# Reviewing a nanobody against a YCII-related domain

The binder covered a patch where a helical stretch of the target lies beside a strand and a loop, mixing exposed hydrophobic side chains with acidic and basic ones. The target was a YCII-related domain-containing protein from Actinomycetota, and the binder was a 112-residue nanobody.

Target sequence: MFLLRATYNRPIEEVDQLLEGHKAWIMKNFDEGRILLTARQVPLTGGIILARGESAEEMWAMLEEDPFKSSGMADYEVLEYAPVRAAEGVEGLLED

Starting nanobody: EVQLVESGGGLVQAGGSLRLSCVASGIDFESDVLAWYRQPPGNERDWVATIFLTTTYYADSVKGRFTVSRDNAKNTLYLQMNSLEPEDTATYYCWDWDNSIWGQGTLVTVSS

Backbone model:
Amino acid sequence: MFLLRATYNRPIEEVDQLLEGHKAWIMKNFDEGRILLTARQVPLTGGIILARGESAEEMWAMLEEDPFKSSGMADYEVLEYAPVRAAEGVEGLLED
Amino acid sequence: EVQLVESGGGLVQAGGSLRLSCVASGIDFESDVLAWYRQPPGNERDWVATIFLTTTYYADSVKGRFTVSRDNAKNTLYLQMNSLEPEDTATYYCWDWDNSIWGQGTLVTVSS
């Protein structure tokens, strides 16, 4: 399991311009089972993505297709973790 | 179905004020990132303002004159426009990031 943290490098108006492509990338990866959750940071300075994959290398390859990453709009951090426990209703986070 | 409908546009003299409204139907937009854009005659669509939760962002050309706000109970986004200038003449659009939808636009004409 991977946590992908995005931090915006550019003003909010530039983020707006890439948003359709970013959403398309998000939806593709949801449909293919690689993304489980997306969330916005509050205040709006970036976001997080919870993802499945075999390696950090796979995650970086997936991220290069994200317009936010490929344009340099956002920097990403990739953290790998092994889920230990999940609350009722989100047990699916423990599956591999 | 999701729709955004702008209203409140019209003809106003320079130095005047207008308040635009954008009413959403088919969704609650409380946690959405919402924006105003404008398209001057014969030009491209320009960003004006964005609101997310309680945080607001403005283009430099409108800072101090325009205020974006919303009323979640009425599912309505507002743009208060003060000290209007002829250069503010444009069709004003609201936009919802989350749903990727535009309103139909409302025309603002500022006369000298």

Numbering is sequential along each chain and follows no antibody scheme. On the target, the helical side offered I12, E13, V15, D16, L19, E20 and K23, the strand R40, and the loop V42, P43 and L44. The nanobody's CDR3 lay mainly along the helix, while CDR1 and CDR2 reached R40 and the loop.

All structures and outcomes here were computed, and none was checked by experiment. Each step made swaps in the template, the best design up to that point, and was compared with it.

## Step 1: V33I and W97R

Swapping V33I in CDR1 and W97R in CDR3 was predicted to be tolerated, with no clear change, and the template stayed. I33 kept the valine's contacts with target R40 and L44. R97 gave up the tryptophan's contacts with target I12, V15 and L44 and formed a salt bridge with D16, but sat near the like charge of R40. Binder Y37 lost its hydrogen bond to D16, while S31 gained a backbone one to R40. These changes may have roughly cancelled.

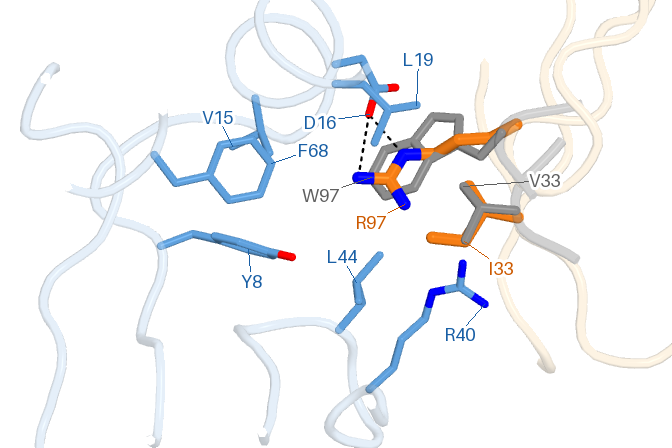
W97R and V33I near target D16, L19, R40 and L44, with old side chains gray, new ones orange and target residues blue. Throughout, dashed lines are the polar contacts of just the one model drawn; only those that persist from model to model count as bonds in the text.

## Step 2: T50I and D98I

T50I in CDR2 with D98I in CDR3 was disfavored by the calculation, and the variant could not be placed reliably. T50 had only grazed target I12 and D16, whereas D98 had formed a salt bridge with R40. Isoleucine cannot pair with that charge, a plausible cost, though the swaps were not separated.

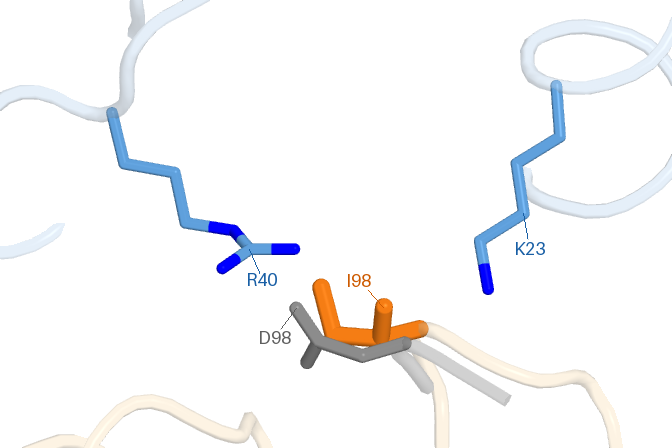
D98I, laid onto the template's pose, beside target K23 and R40.

## Step 3: W97R and D98R

Together, W97R and D98R in CDR3 gave a predicted loss, again without a dependable pose. Since W97R had been tolerated alongside V33I, suspicion fell on D98R, which replaced the acidic partner of target R40 with another positive charge in an already basic area.

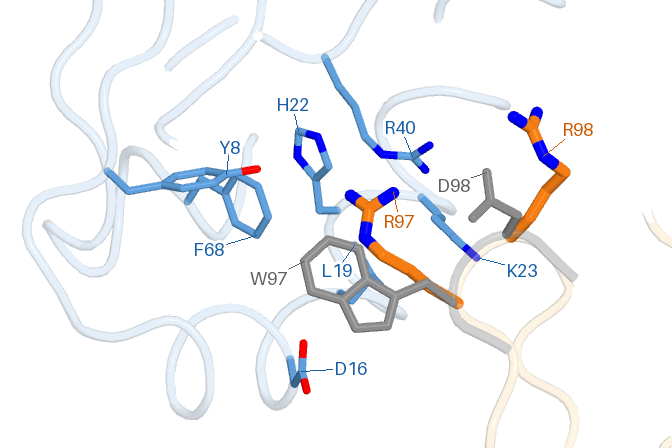
W97R and D98R, laid onto the template's pose, near target D16, L19, K23 and R40.

## Step 4: W95N and N99Y

The CDR3 swaps W95N and N99Y brought a large predicted gain and entered the template. W95 had rested against target L19, while N95 made no lasting contact. Y99 formed a backbone hydrogen bond to target K23, which N99 had only brushed, and D98 lost its own. Binder S100 gained a hydrogen bond to target E20. The loop may have settled better against the helix, but neither swap could be credited alone.

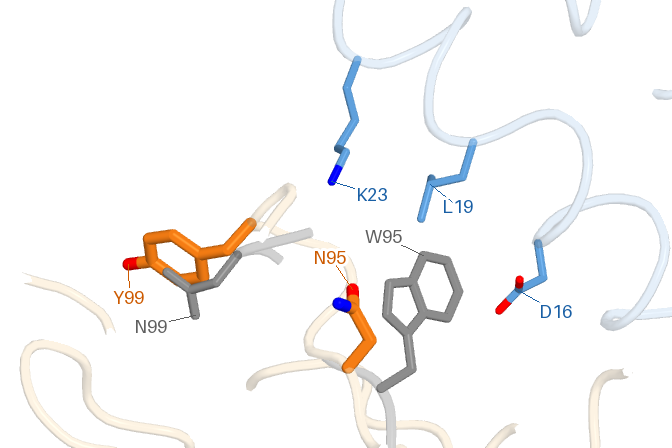
N99Y and W95N beside target D16, L19 and K23.

## Step 5: L53Y and T55S

With L53Y and T55S in CDR2, the modelled interaction got stronger, and both swaps were carried forward. Y53 lay against target V42 as the leucine had, perhaps offering it a broader surface. S55 just reached target P43, where the threonine had made no stable contact. Binder W97 lost contact with I12, and Y99 its backbone bond to K23, so the contacts explained the gain only partly.

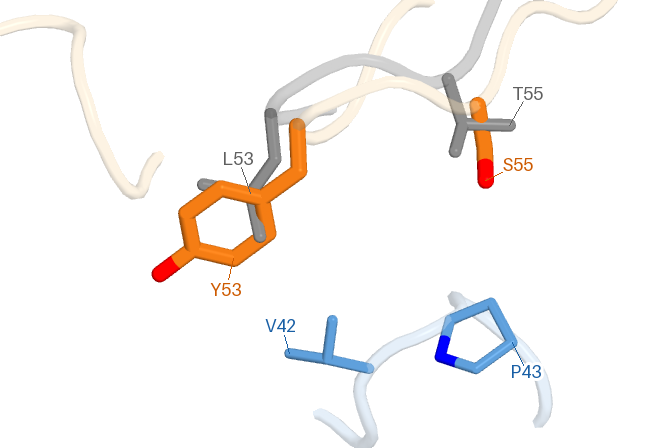
L53Y and T55S next to target V42 and P43.

## Step 6: Y53L and Y99N

Reverting Y53L and Y99N was predicted to be very damaging. L53 still met target V42, and N99, like the tyrosine, only skimmed K23. Binder T50 lost target I12, while W47 picked it up and Y57 gained contacts with L44. Little here accounted for the loss, but with N95 and S55 still present, it suggested that at least one of the tyrosines mattered.

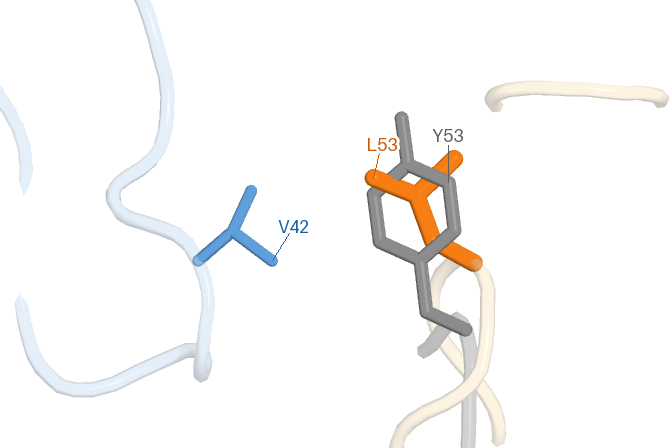
Y53L beside target V42.

## Step 7: Y53N and Y57S

The CDR2 pair Y53N and Y57S was strongly disfavored, and its position on the target was uncertain. The tyrosines had covered target V42 and I12, respectively. Small polar side chains would probably shield these hydrophobic residues poorly.

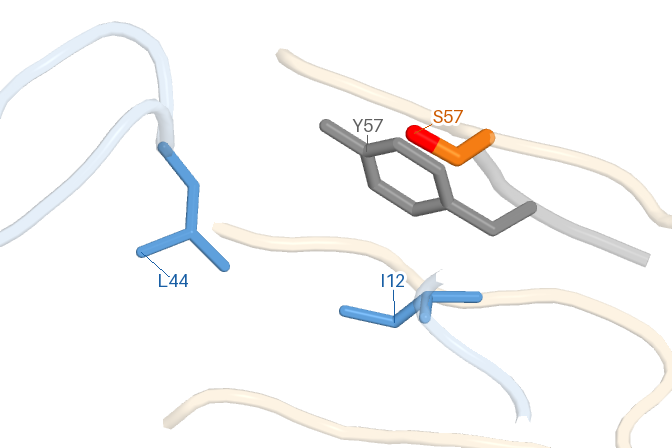
Y57S near target I12 and L44.

## Step 8: F52V and W97I

A large predicted loss followed F52V in CDR2 and W97I in CDR3, with no trustworthy pose. F52 had spanned target R40, V42 and L44. W97 had contacted V15, D16, L19 and L44 and hydrogen-bonded to D16. The replacements were hydrophobic too, but likely too short to fill the same space, and isoleucine has no side-chain hydrogen-bond donor.

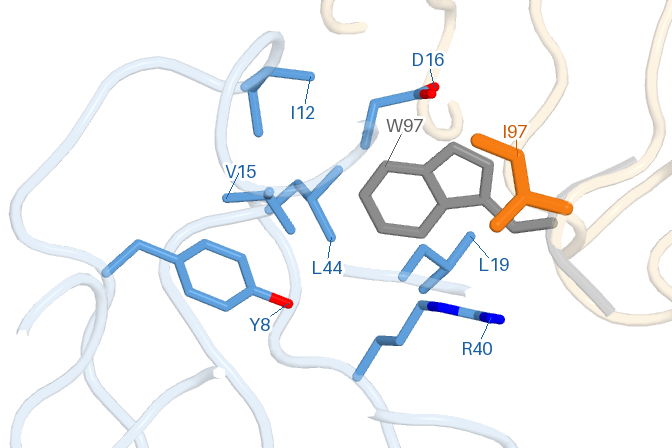
W97I, laid onto the template's pose, among target V15, D16, L19 and L44.

## Step 9: Y53A and Y57G

The variant with Y53A and Y57G was predicted to bind much worse. A53 still touched target V42, but G57 no longer reached I12. Binder T50 also lost I12, and W97 regained it while losing its hydrogen bond to D16. As in step 7, removing both rings probably left too little hydrophobic surface buried.

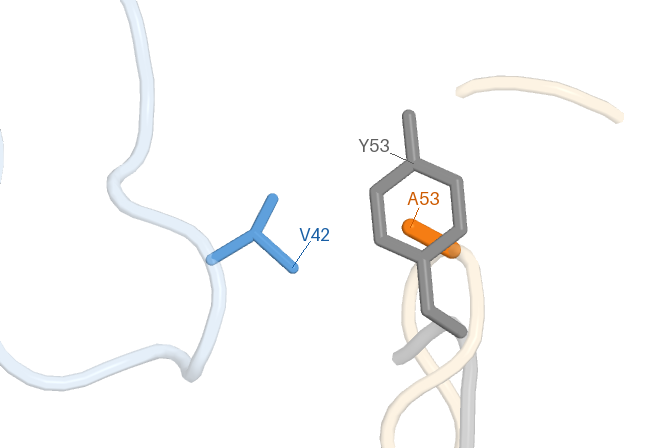
Y53A beside target V42.

## Step 10: S55R and S100R

S55R in CDR2 with S100R in CDR3 was strongly disfavored and left the binding geometry unresolved. S55 had sat at the edge of target P43, and S100 had hydrogen-bonded to E20 and K23. A serine hydroxyl can serve both an acid and a base, whereas arginine might suit E20 but repel K23. Added bulk at either site could also have contributed.

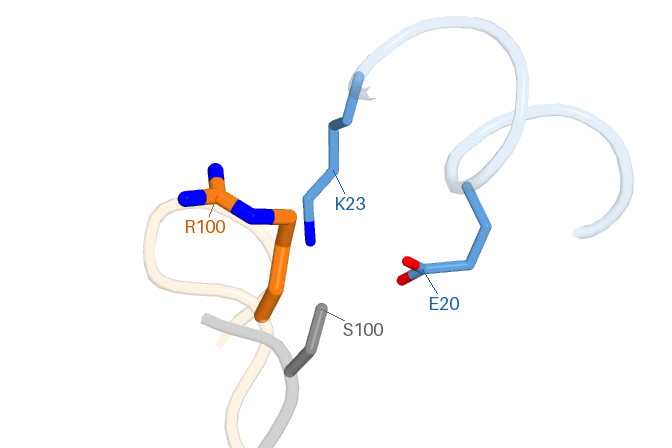
S100R, laid onto the template's pose, beside target E20 and K23.

## Step 11: T50I and F52W

The calculation strongly disfavored T50I with F52W in CDR2 and found no convincing placement. In this template T50 rested on target I12, and F52 against R40, V42 and L44. Both replacements were larger and may have crowded the interface, although neither was tested alone.

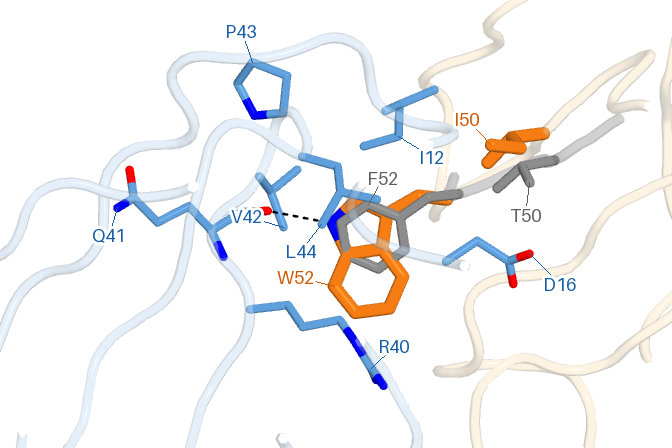
F52W and T50I near target I12, D16, R40, V42 and L44.

## Step 12: Y57F and S100E

Y57F and S100E made the modelled interaction much weaker. F57 kept target I12 and added L44, showing no obvious defect. E100 formed a salt bridge with target K23, but lost the serine's hydrogen bond to E20 and put a negative charge near that acid. This made S100E the likelier cause.

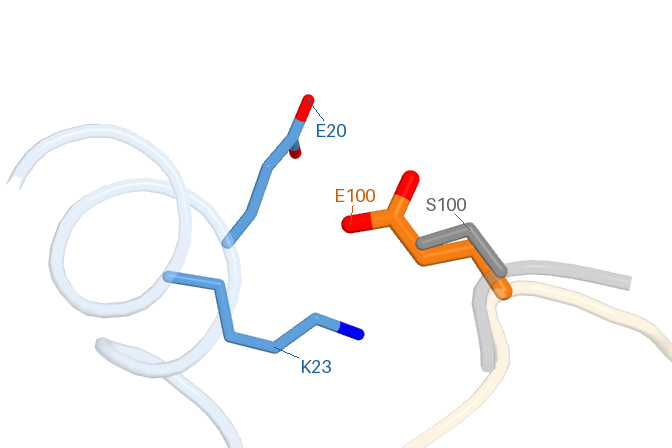
S100E beside target E20 and K23.

## Step 13: F52L and S100E

Combining F52L with S100E produced a large predicted loss. L52 held target V42 and L44 but no longer contacted R40, whose flat charged group can lie against an aromatic ring. E100 again sat near target E20, this time without a salt bridge to K23. New contacts from binder W47 to I12 and Y57 to L44 apparently did not compensate.

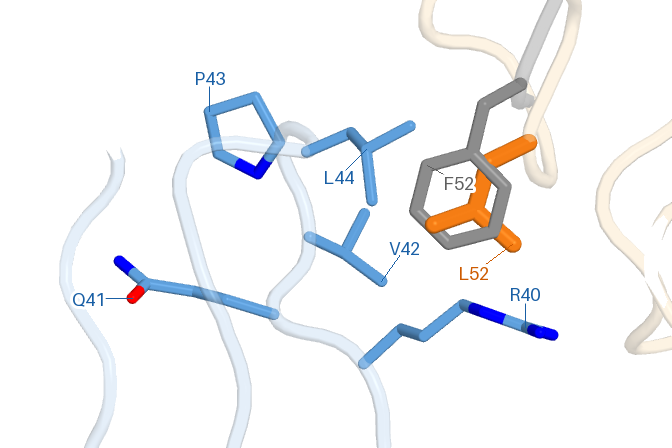
F52L among target R40, V42 and L44.

## Step 14: Y53R and Y99N

Y53R with Y99N was predicted to bind far worse, and the model was unsure where it sat. A charged arginine seemed a poor cover for target V42. Y99 had only lightly touched K23, so any cost of replacing it was not evident from its contacts.

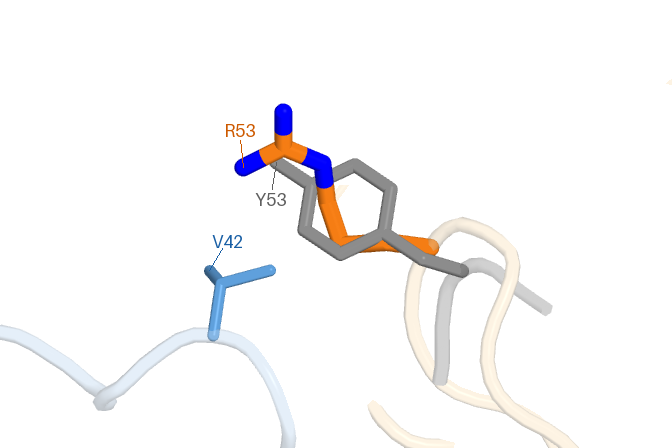
Y53R beside target V42.

## Step 15: Y53S and D98F

The swaps Y53S and D98F were predicted to be highly damaging and yielded no reliable pose. They removed the ring over target V42 and the acid paired with R40. Either could have mattered, and phenylalanine, like isoleucine and arginine before it, could not reproduce the aspartate's salt bridge.

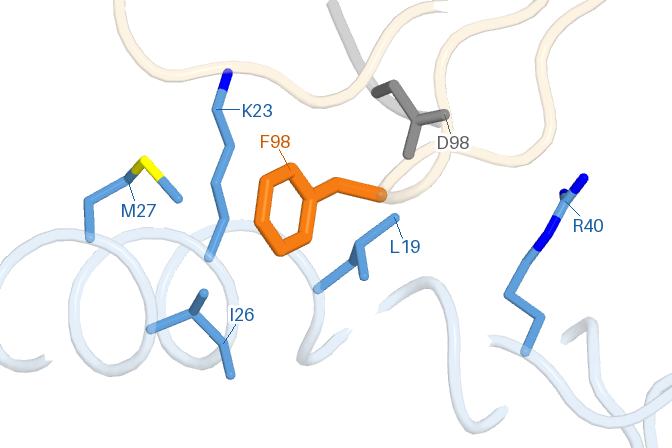
D98F near target L19, K23 and R40.

## Step 16: Y53L and S100E

With Y53L and S100E, the modelled interaction weakened sharply. L53 kept target V42, and E100 formed a salt bridge with K23, but the hydrogen bond to E20 was gone and binder W97 sat less closely against D16. No clash of charges appeared here, so the lost E20 bond was a more consistent explanation for the S100E variants than repulsion.

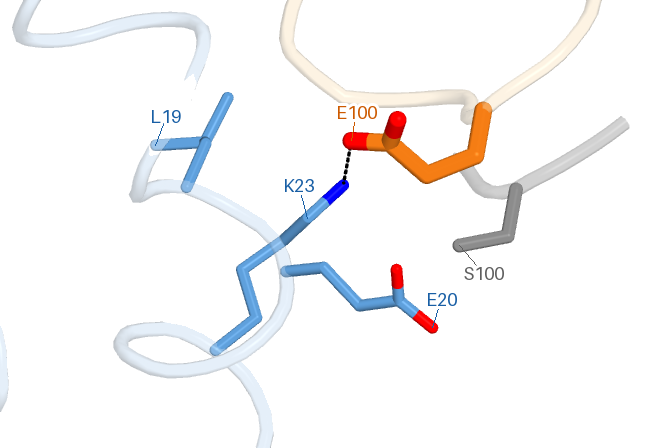
S100E near target L19, E20 and K23.

## Step 17: W97Y and S100E

The CDR3 pair W97Y and S100E gave a large predicted loss, and the pose shifted. Y97 contacted target I12, L19, K23 and R40, abandoning V15, D16 and L44, while E100 paired with K23. Binder T50 and Y57 left I12, with T50 moving to E13 and W47 reaching E14. The new arrangement apparently did not make up for the contacts surrendered.

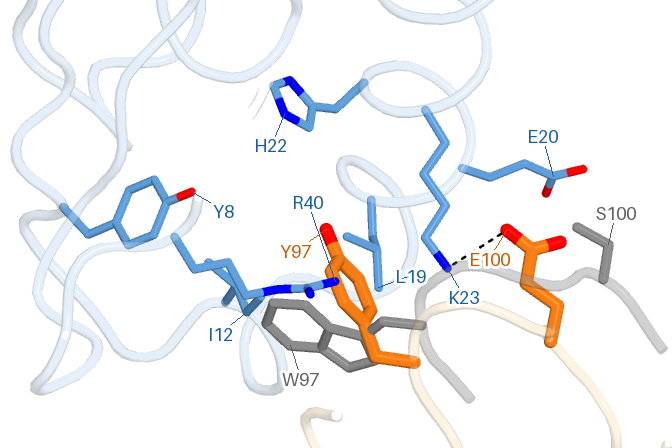
W97Y and S100E near target I12, L19, E20, K23 and R40.

## Step 18: F52E and Y99A

F52E with Y99A was heavily disfavored, and no pose could be assigned with confidence. Glutamate might have paired with target R40, but it would put a charge against V42 and L44, where the phenyl ring had fitted. Removing the lightly engaged Y99 may have added to the loss.

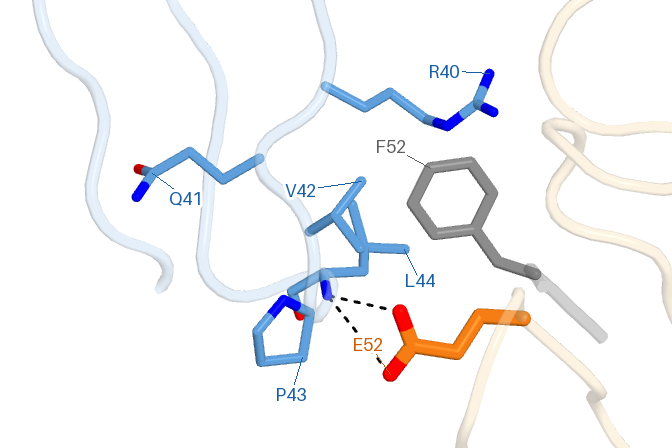
F52E among target R40, V42 and L44.

## The resulting design

The best design was the template from step 5, carrying L53Y, T55S, W95N and N99Y. It was predicted to bind far better than the start, with moderate confidence in its interface.

Final nanobody: EVQLVESGGGLVQAGGSLRLSCVASGIDFESDVLAWYRQPPGNERDWVATIFYTSTYYADSVKGRFTVSRDNAKNTLYLQMNSLEPEDTATYYCNDWDYSIWGQGTLVTVSS

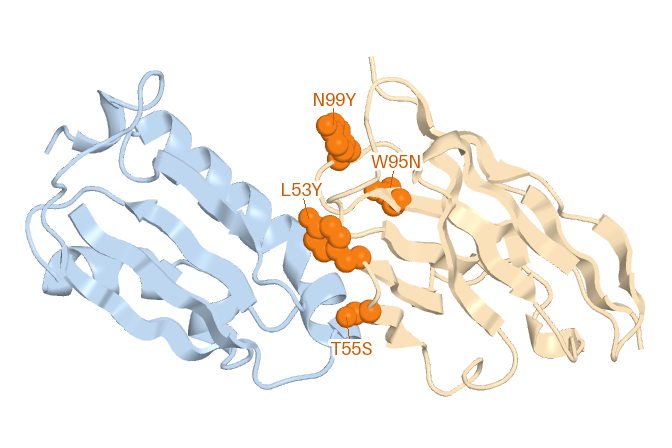
The whole final complex, with the target pale blue, the binder pale orange and side chains that differ from the start as orange spheres.

## What this target wants

The predictions favored aromatic cover for the target's exposed hydrophobic residues: binder F52 across R40, V42 and L44, Y53 on V42, Y57 on I12, and W97 over V15, L19 and L44. Binder V33 and T50 filled in beside L44 and I12, respectively, and framework W47 met E13.

Around that cover, they favored matched polar partners: binder D98 for target R40, Y37 and W97 hydrogen-bonding to D16, and a small neutral S100 bridging E20 and K23. N95 with Y99 was also preferred, although neither contacted the target much.

Designs fared worse in the calculation when they shrank the CDR2 rings, enlarged positions 50 and 52 together, removed the acid at 98 or put a charge at 100. A new salt bridge did not by itself signal a predicted gain. Because every step changed two residues, these preferences remain inferences from paired swaps.